Engineer: The target is the regulator of cell morphogenesis and NO signaling from Facklamia.

Target sequence: MKWKAFLLKNEDKLSTYLNAICKVHGSHHPEVYDVRANYEMILDNIDNEEKVGVLLEEMDDLSNHFEVPNDTCETYQAVYQDLARLYGLYQKR

Starting nanobody, numbered sequentially along the chain: QVQLQESGGGLVQAGGSLRLSCAASGTTFPIYIMGWYRQAPGKEREFVATILLYGYTKYADSVKGRFTISRDNAKNTVYLQMNSLKPEDTAVYYCAVTLSGRSMKEYWGQGTQVTVSS

In silico complex, binder last:
């Protein structure tokens, strides 16, 4: 599964970056806390493809298709680009 | 193991308001999703509203602008404020929760009746 390999390869980066953007940008972009929560649930349920799909769809919805806010940093952009790619790989599974 | 206690249902005239509550007990894990569903006689259960752990909300089109879901994580309690009630809102309202963690177990309450008279 290409989406699972992508997720596991980037796990350390995504976990670190999500924590950082929640800390720095969460007060102005509170939806990012639920993006992180869904990401963490995906890791806990990585072998349940149906649940992973639901969690990814929710992340896409709550982020407005992983749109990067204008008032954020390169770390925020990198996370949302990776999550958008993860969702794209999941959809083509 | 998880127990859900719903309250706040009843009989109300059209245009009126009700506030539903649902308290969850029997878990030390954070509750990931809390939500409300409803079932009218002879119909399938339908989605009403959900709220995620940190406050993201989703509503059925039929209730948007009239219903507000909220949660108190310290009490493991979800609320549904129902305003501008219509006879078509008459149903049994069910609370549902999904636990966090590896199982993502889903639990359902027994339901509370909401009846809206014209």
């Amino acid at each position: 599964m290409k989406w699972k390999a992508f997720l596991l390869k980037n796990e350390d980066k995504l976990s670190t970056y999500l924590n950082a953007i929640c800390k720095v940008h969460g007060s102005h972009h509170p939806e990012v806390y639920d993006v992180r929560a869904n990401y963490e649930m995906i890791l806990d349920n990585i072998d349940n493809e149906e649940k992973v799909g639901v969690l990814l769809e929710e992340m896409d919805d709550l982020s407005n298709h992983f749109e990067v806010p204008n008032d954020t940093c390169e770390t925020y952009q990198a996370v949302y680009q990776d999550l958008a790619r993860l969702y794209g790989l999941y959809q083509k599974r | 193991q998880v127990q859900l206690q719903e309250s706040g249902g009843g009989l109300v005239q059209a245009g009126g308001s009700l506030r539903l509550s649902c308290a969850a007990s029997g878990t030390t894990f954070p509750i990931y999703i809390m939500g409300w569903y409803r079932q009218a006689p002879g119909k399938e259960r339908e989605f009403v509203a959900t709220i995620l752990l940190y406050g993201y909300t989703k509503y059925a089109d039929s209730v948007k602008g009239r219903f507000t879901i909220s949660r108190d994580n310290a009490k493991n309690t979800v609320y549904l404020q129902m305003n501008s009630l219509k006879p078509e809102d008459t149903a049994v309202y069910y609370c549902a929760v999904t636990l966090s963690g590896r199982s993502m177990k889903e639990y359902w309450g027994q339901g509370t009746q909401v009846t809206v008279s014209s």

Analyst: All structures and binding outcomes here come from computational prediction, and none is measured in an assay.

Engineer: The first step is L52Q, in the nanobody's CDR2. I claim it binds better than the starting design. Agree or disagree?

Analyst: Disagree; it's predicted to bind worse. Glutamine puts a polar amide where leucine is hydrophobic. Neither design has a reliable placement on the target, so I can't point to a lost contact. The starting design is the current lead.

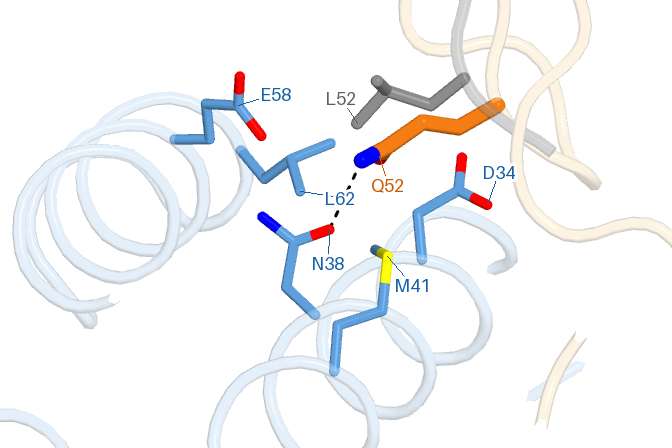
L52Q near target D34, N38, M41, E58 and L62, with the old side chain gray, the new one orange and target residues blue. Each close-up shows one of several predicted models, with close polar atoms joined by dashes; the text counts only contacts that most of the models share.

Engineer: Any binding penalty from M104D, in CDR3?

Analyst: Yes, a predicted penalty. A long, flexible, nonpolar side chain becomes a short acid. Burying a charge is costly, but with both poses uncertain, I can't say whether that happens here.

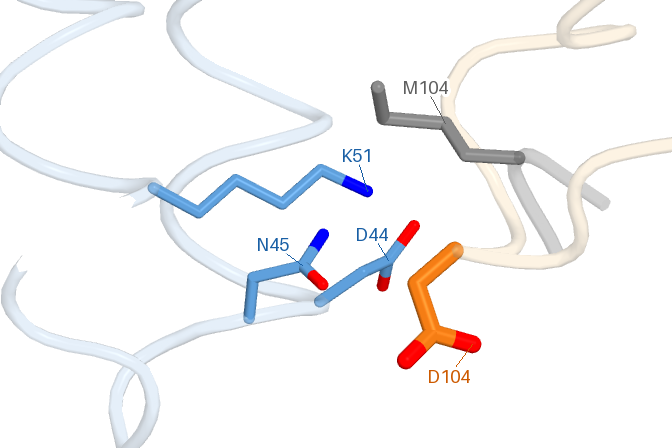
M104D near target D44, N45 and K51, with the old binder overlaid on the new pose.

Engineer: Does G55R, in CDR2, retain less affinity than the current lead?

Analyst: No, its predicted affinity is about the same, and it isn't kept. The pose stays unresolved, though accepting a large, charged residue in place of glycine suggests there is room here.

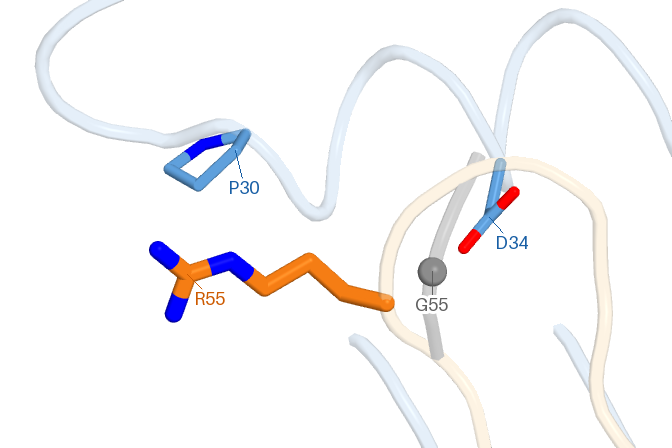
G55R with target P30 and D34.

Engineer: Next door, I claim Y54L makes a better binder. Do you agree?

Analyst: No, it's expected to bind worse. Leucine keeps some hydrophobic character but gives up the flat ring and hydroxyl. Either might matter, and there are no dependable contacts to decide between them.

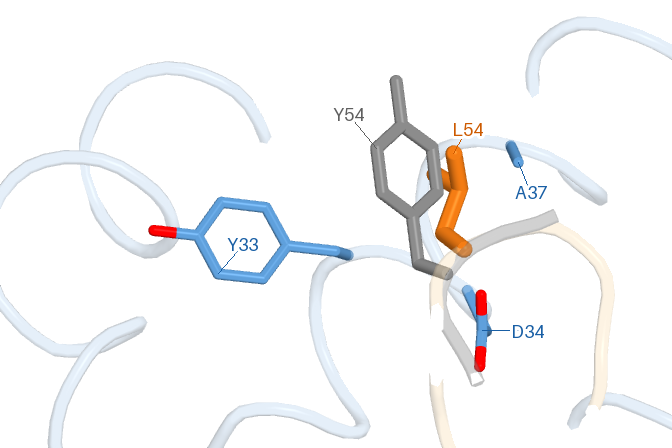
Y54L with target Y33, D34 and A37.

Engineer: Back in CDR3, does M104Q cost any binding?

Analyst: Yes, it carries a predicted cost. Glutamine is neutral and close to methionine in length, so charge alone seems unlikely to explain the aspartate result. I infer that this position prefers a nonpolar side chain, although the pose remains uncertain.

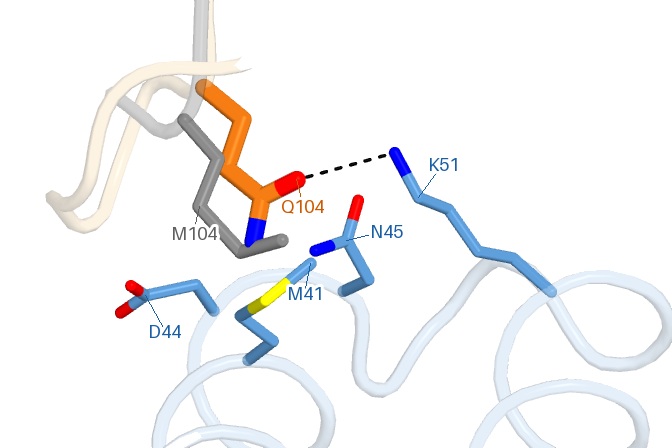
M104Q near target M41, D44, N45 and K51, with the old binder overlaid on the new pose.

Engineer: Does Y32I+Y54I+Y56I retain less affinity than the current lead?

Analyst: Yes, less is predicted. Tyrosines in CDR1 and CDR2 all become branched aliphatic residues, losing their rings and side-chain hydrogen bonding. With simultaneous changes and no trustworthy pose, I can't single one out.

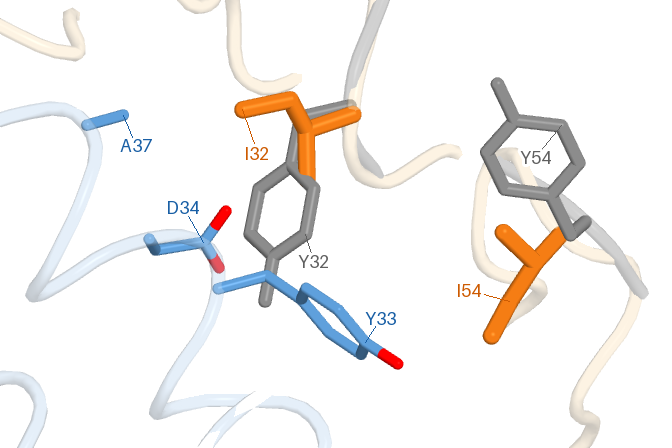
Y32I and Y54I near target Y33, D34 and A37, with the old binder overlaid on the new pose.

Engineer: My next claim is that L53N+L99Y+G101D improves binding. Agree or disagree?

Analyst: Disagree; modelled binding is weaker. CDR2 trades a leucine for a small amide, while CDR3 gains a ring and swaps a flexible glycine for an acid. The placement is still unclear, so contacts offer no explanation.

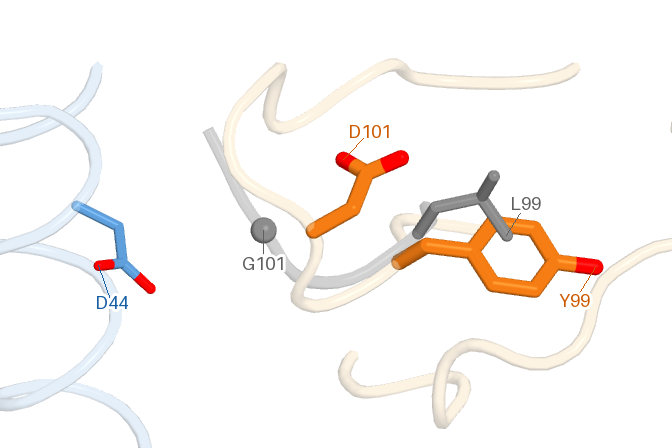
G101D and L99Y with target D44.

Engineer: Any penalty from S100P+S103D+M104L, all in CDR3?

Analyst: Yes, the prediction shows a penalty. Proline restricts the backbone, aspartate adds negative charge, and leucine is shorter and more branched than methionine. No clear binding mode emerges, and the result applies only to the combination.

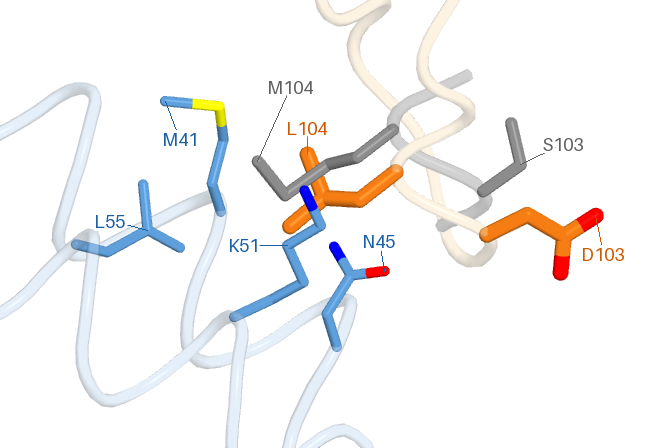
M104L and S103D with target M41, N45, K51 and L55.

Engineer: Returning to CDR2, does L52R hold less affinity than the current lead?

Analyst: Yes, it's predicted to hold less. Arginine, like glutamine, falls short of leucine. That suggests position 52 wants a hydrophobic residue, though neither variant gives a pose firm enough to show why.

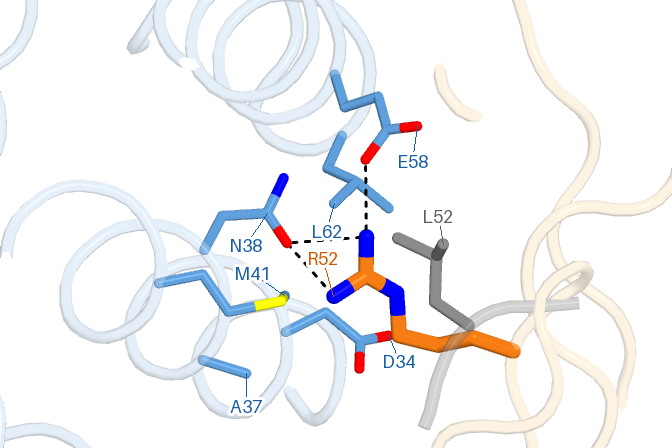
L52R with target D34, A37, N38, M41, E58 and L62.

Engineer: Suppose I say Y56K, in the same loop, binds better. Would you agree?

Analyst: I'd disagree; computed binding is worse. Lysine replaces a broad aromatic face with a flexible, positively charged chain. The ring may be useful, but the interface is still undefined.

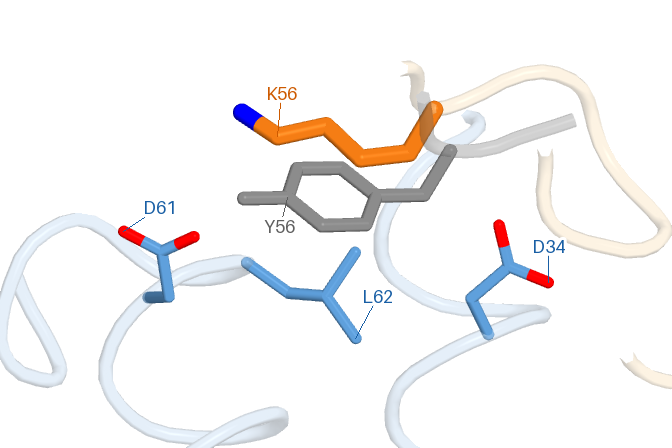
Y56K with target D34, D61 and L62.

Engineer: Is there a binding penalty from K58V, at the end of CDR2?

Analyst: Yes, one is predicted. Valine removes both the reach and the positive charge of the nanobody's lysine. An electrostatic loss is plausible, but no reliable pose confirms it.

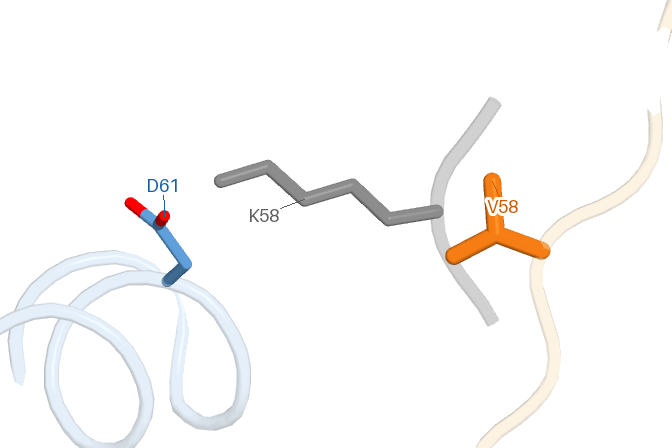
K58V with target D61.

Engineer: Does Y54T retain less affinity?

Analyst: Yes, its expected affinity is lower, and its placement is unresolved. Threonine offers a hydroxyl on a much smaller side chain. Since leucine also falls short here, I suspect tyrosine's size or ring matters.

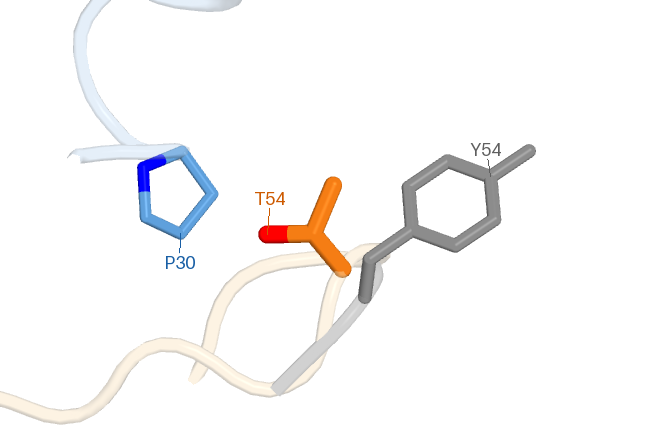
Y54T near target P30, with the old binder overlaid on the new pose.

Engineer: I claim L52F+L53E+M104L beats the current lead. Agree or disagree?

Analyst: Disagree; it's predicted to bind worse. CDR2 takes on a bulky ring and an acid, and CDR3 gets leucine again. Without a settled pose, I can't divide the blame. The starting design is still the current lead.

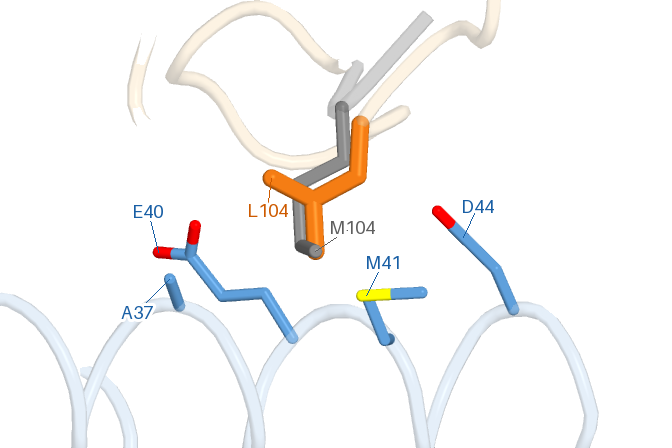
M104L near target A37, E40, M41 and D44, with the old binder overlaid on the new pose.

Engineer: Any binding penalty from S103D by itself, in CDR3?

Analyst: None; it's a large predicted bonus, and this becomes the current lead. For the first time, the nanobody has a well-defined position on the target. D103 makes a backbone hydrogen bond with target K51. The acid may suit the neighborhood of that lysine, or it may steady the loop, but this contact alone hardly explains so large a gain.

The same substitution is part of the weaker S100P+S103D+M104L variant, so one or both of its companions there apparently mask the benefit.

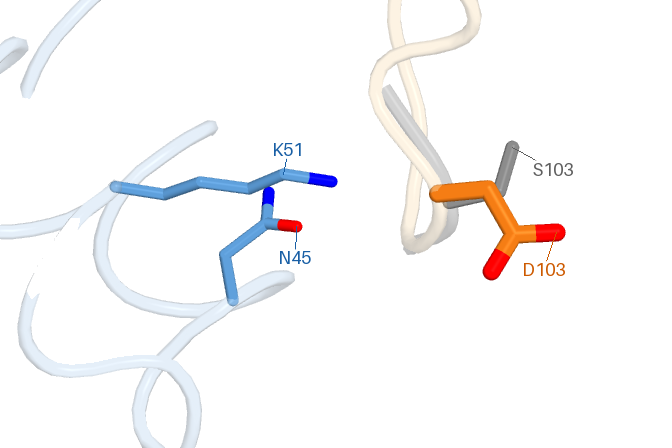
S103D with target N45 and K51.

Engineer: With D103 in place, does Y56F in CDR2 retain less affinity?

Analyst: No, predicted affinity is about the same, so the current lead keeps tyrosine. Y56 makes a backbone hydrogen bond with target D34 and rests against target L62. Phenylalanine preserves both and also touches target D61. Taken with the lysine result, this suggests the ring matters more than the hydroxyl in this design.

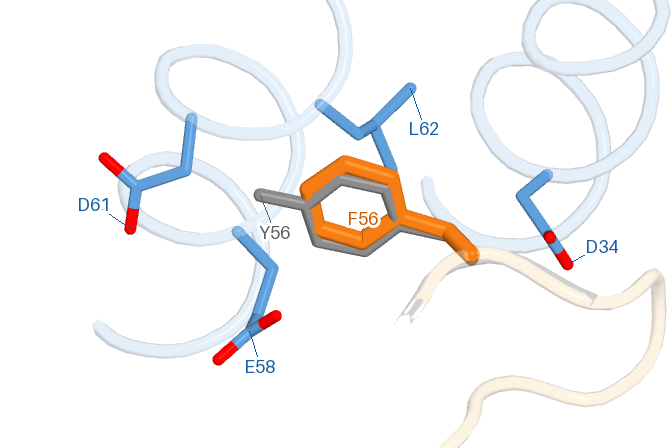
Y56F with target D34, E58, D61 and L62.

Engineer: I claim G55Y, just beside it, is a better binder. Your view?

Analyst: I disagree; it's about equal in the prediction and isn't kept. G55 has a backbone hydrogen bond with target D34. Tyrosine retains it and lays its ring against target P30 and E31. The extra contact brings no clear gain. As with arginine, the position seems to tolerate bulk without rewarding it.

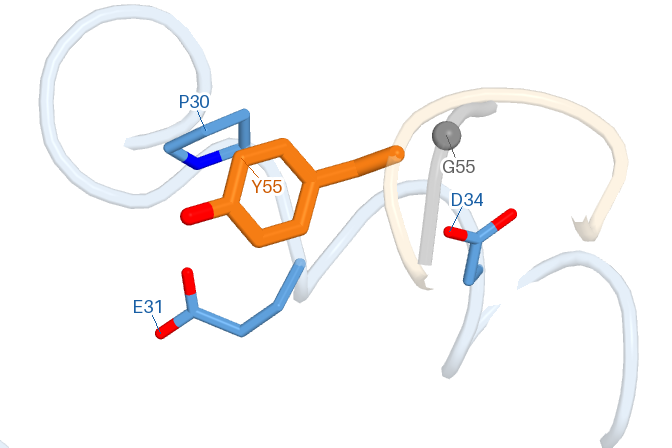
G55Y with target P30, E31 and D34.

Engineer: What about I33K+G55Y+M104W, spanning all three loops? Any penalty?

Analyst: None; predicted binding improves greatly, and all three substitutions enter the current lead. In CDR1, I33 has no consistent target contact, whereas K33 forms a salt bridge with target E58. Y55 again meets target P30 and E31 and keeps the backbone bond with D34.

In CDR3, M104 lies against target M41, N45, K51 and L55. W104 stays against M41, K51 and L55, and makes a backbone hydrogen bond with N45. A broad ring plausibly suits a patch formed by methionine, leucine and the hydrocarbon stem of lysine, which would also fit the poor results for aspartate and glutamine.

Engineer: Does the rest of the interface shift, and which substitution accounts for the outcome?

Analyst: It does shift. The nanobody's Y56 gains a hydrogen bond to target D61, its E106 gains a salt bridge with target K51, and D103's backbone bond moves from target K51 to N45. Meanwhile, its Y32 loses a hydrogen bond to target N38, and its K58 loses a salt bridge with target D61.

G55Y alone makes little difference, which points toward I33K, M104W or cooperation within the set. Neither of those two is tried alone, so I can't credit either individually.

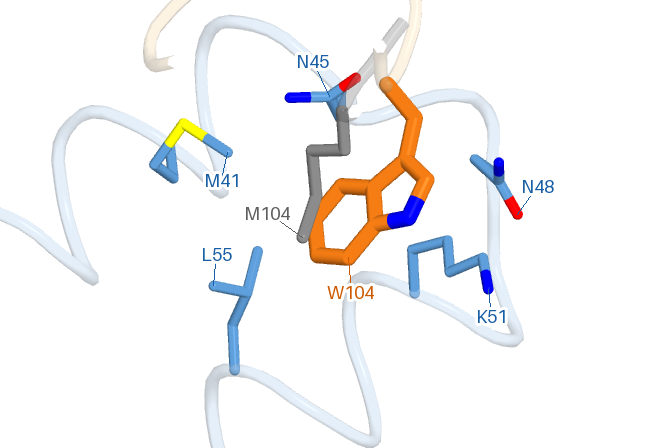
M104W with target M41, N45, N48, K51 and L55.

Engineer: Does L53R, in CDR2, retain less affinity than this current lead?

Analyst: No, it's predicted to hold more, and it is carried forward. Leucine and arginine both make a backbone hydrogen bond with target D34. The new contact is elsewhere, with the nanobody's Y32 settling against target E58. Positive charge may complement this acidic face of the target, but R53 shows no salt bridge, so the contacts explain the gain only in part.

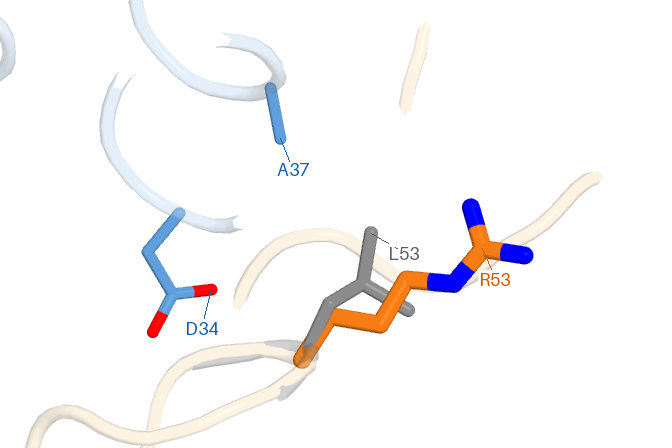
L53R with target D34 and A37.

Engineer: I claim L52I+Y56E+S100T binds better than the current lead. Agree or disagree?

Analyst: Disagree; predicted binding is far worse, and the pose is no longer reliable, so the set is dropped. In the current lead's CDR2, L52 sits against target D34 and E58. Y56 contacts target E58, D61 and L62, with a hydrogen bond to D61 and a backbone bond with D34. In CDR3, S100 only grazes target M41.

My main suspect is Y56E, which removes the ring and puts a negative charge beside target acids. That remains an inference, since the branching of isoleucine or threonine could also disturb the loops.

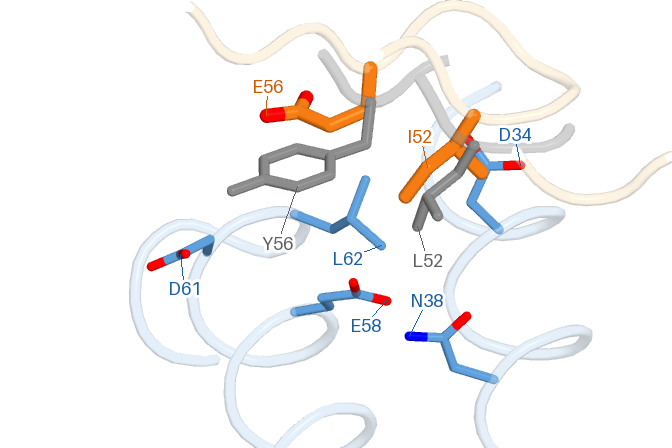
Y56E and L52I with target D34, N38, E58, D61 and L62.

Engineer: Which design comes out best overall?

Analyst: The one carrying I33K+L53R+G55Y+S103D+M104W. It's predicted to bind far better than the starting design, with a confidently modelled interface.

Final sequence: QVQLQESGGGLVQAGGSLRLSCAASGTTFPIYKMGWYRQAPGKEREFVATILRYYYTKYADSVKGRFTISRDNAKNTVYLQMNSLKPEDTAVYYCAVTLSGRDWKEYWGQGTQVTVSS

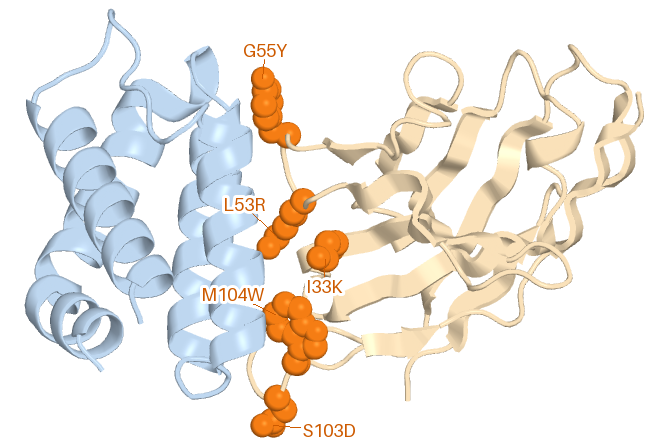
The whole final complex, with the target pale blue, the binder pale orange and side chains that differ from the start shown as orange spheres.

Engineer: So what does this target want from a binder?

Analyst: The predictions favor covering two neighboring regions of its helical surface. One is acidic, around target D34, E58 and D61. The nanobody's residues 53 to 56 make backbone hydrogen bonds with D34, so the shape of CDR2 appears central. The favored side chains are leucine at 52, arginine at 53, tyrosine at 54 against target Y33 and D34, and an aromatic ring at 56 against target L62. Position 55 is permissive. From CDR1, K33 pairs with target E58, while Y32 hydrogen-bonds to E58 and contacts target M41 and L55.

The other region is the patch around target M41, K51 and L55, with N45 at its edge. Here the predictions favor a large nonpolar side chain at nanobody position 104, tryptophan in the best design, and aspartate at 103. G101, D103 and W104 make backbone hydrogen bonds with target N45, and R102 rests against target D44.

The predictions argue against polar or charged replacements at nanobody positions 52 and 104, losing the rings at 54 and 56, and probably adding acids to CDR2. Much of that evidence comes from uncertain poses or combined substitutions, so it is less secure than the predicted gains from S103D and L53R, each tried alone.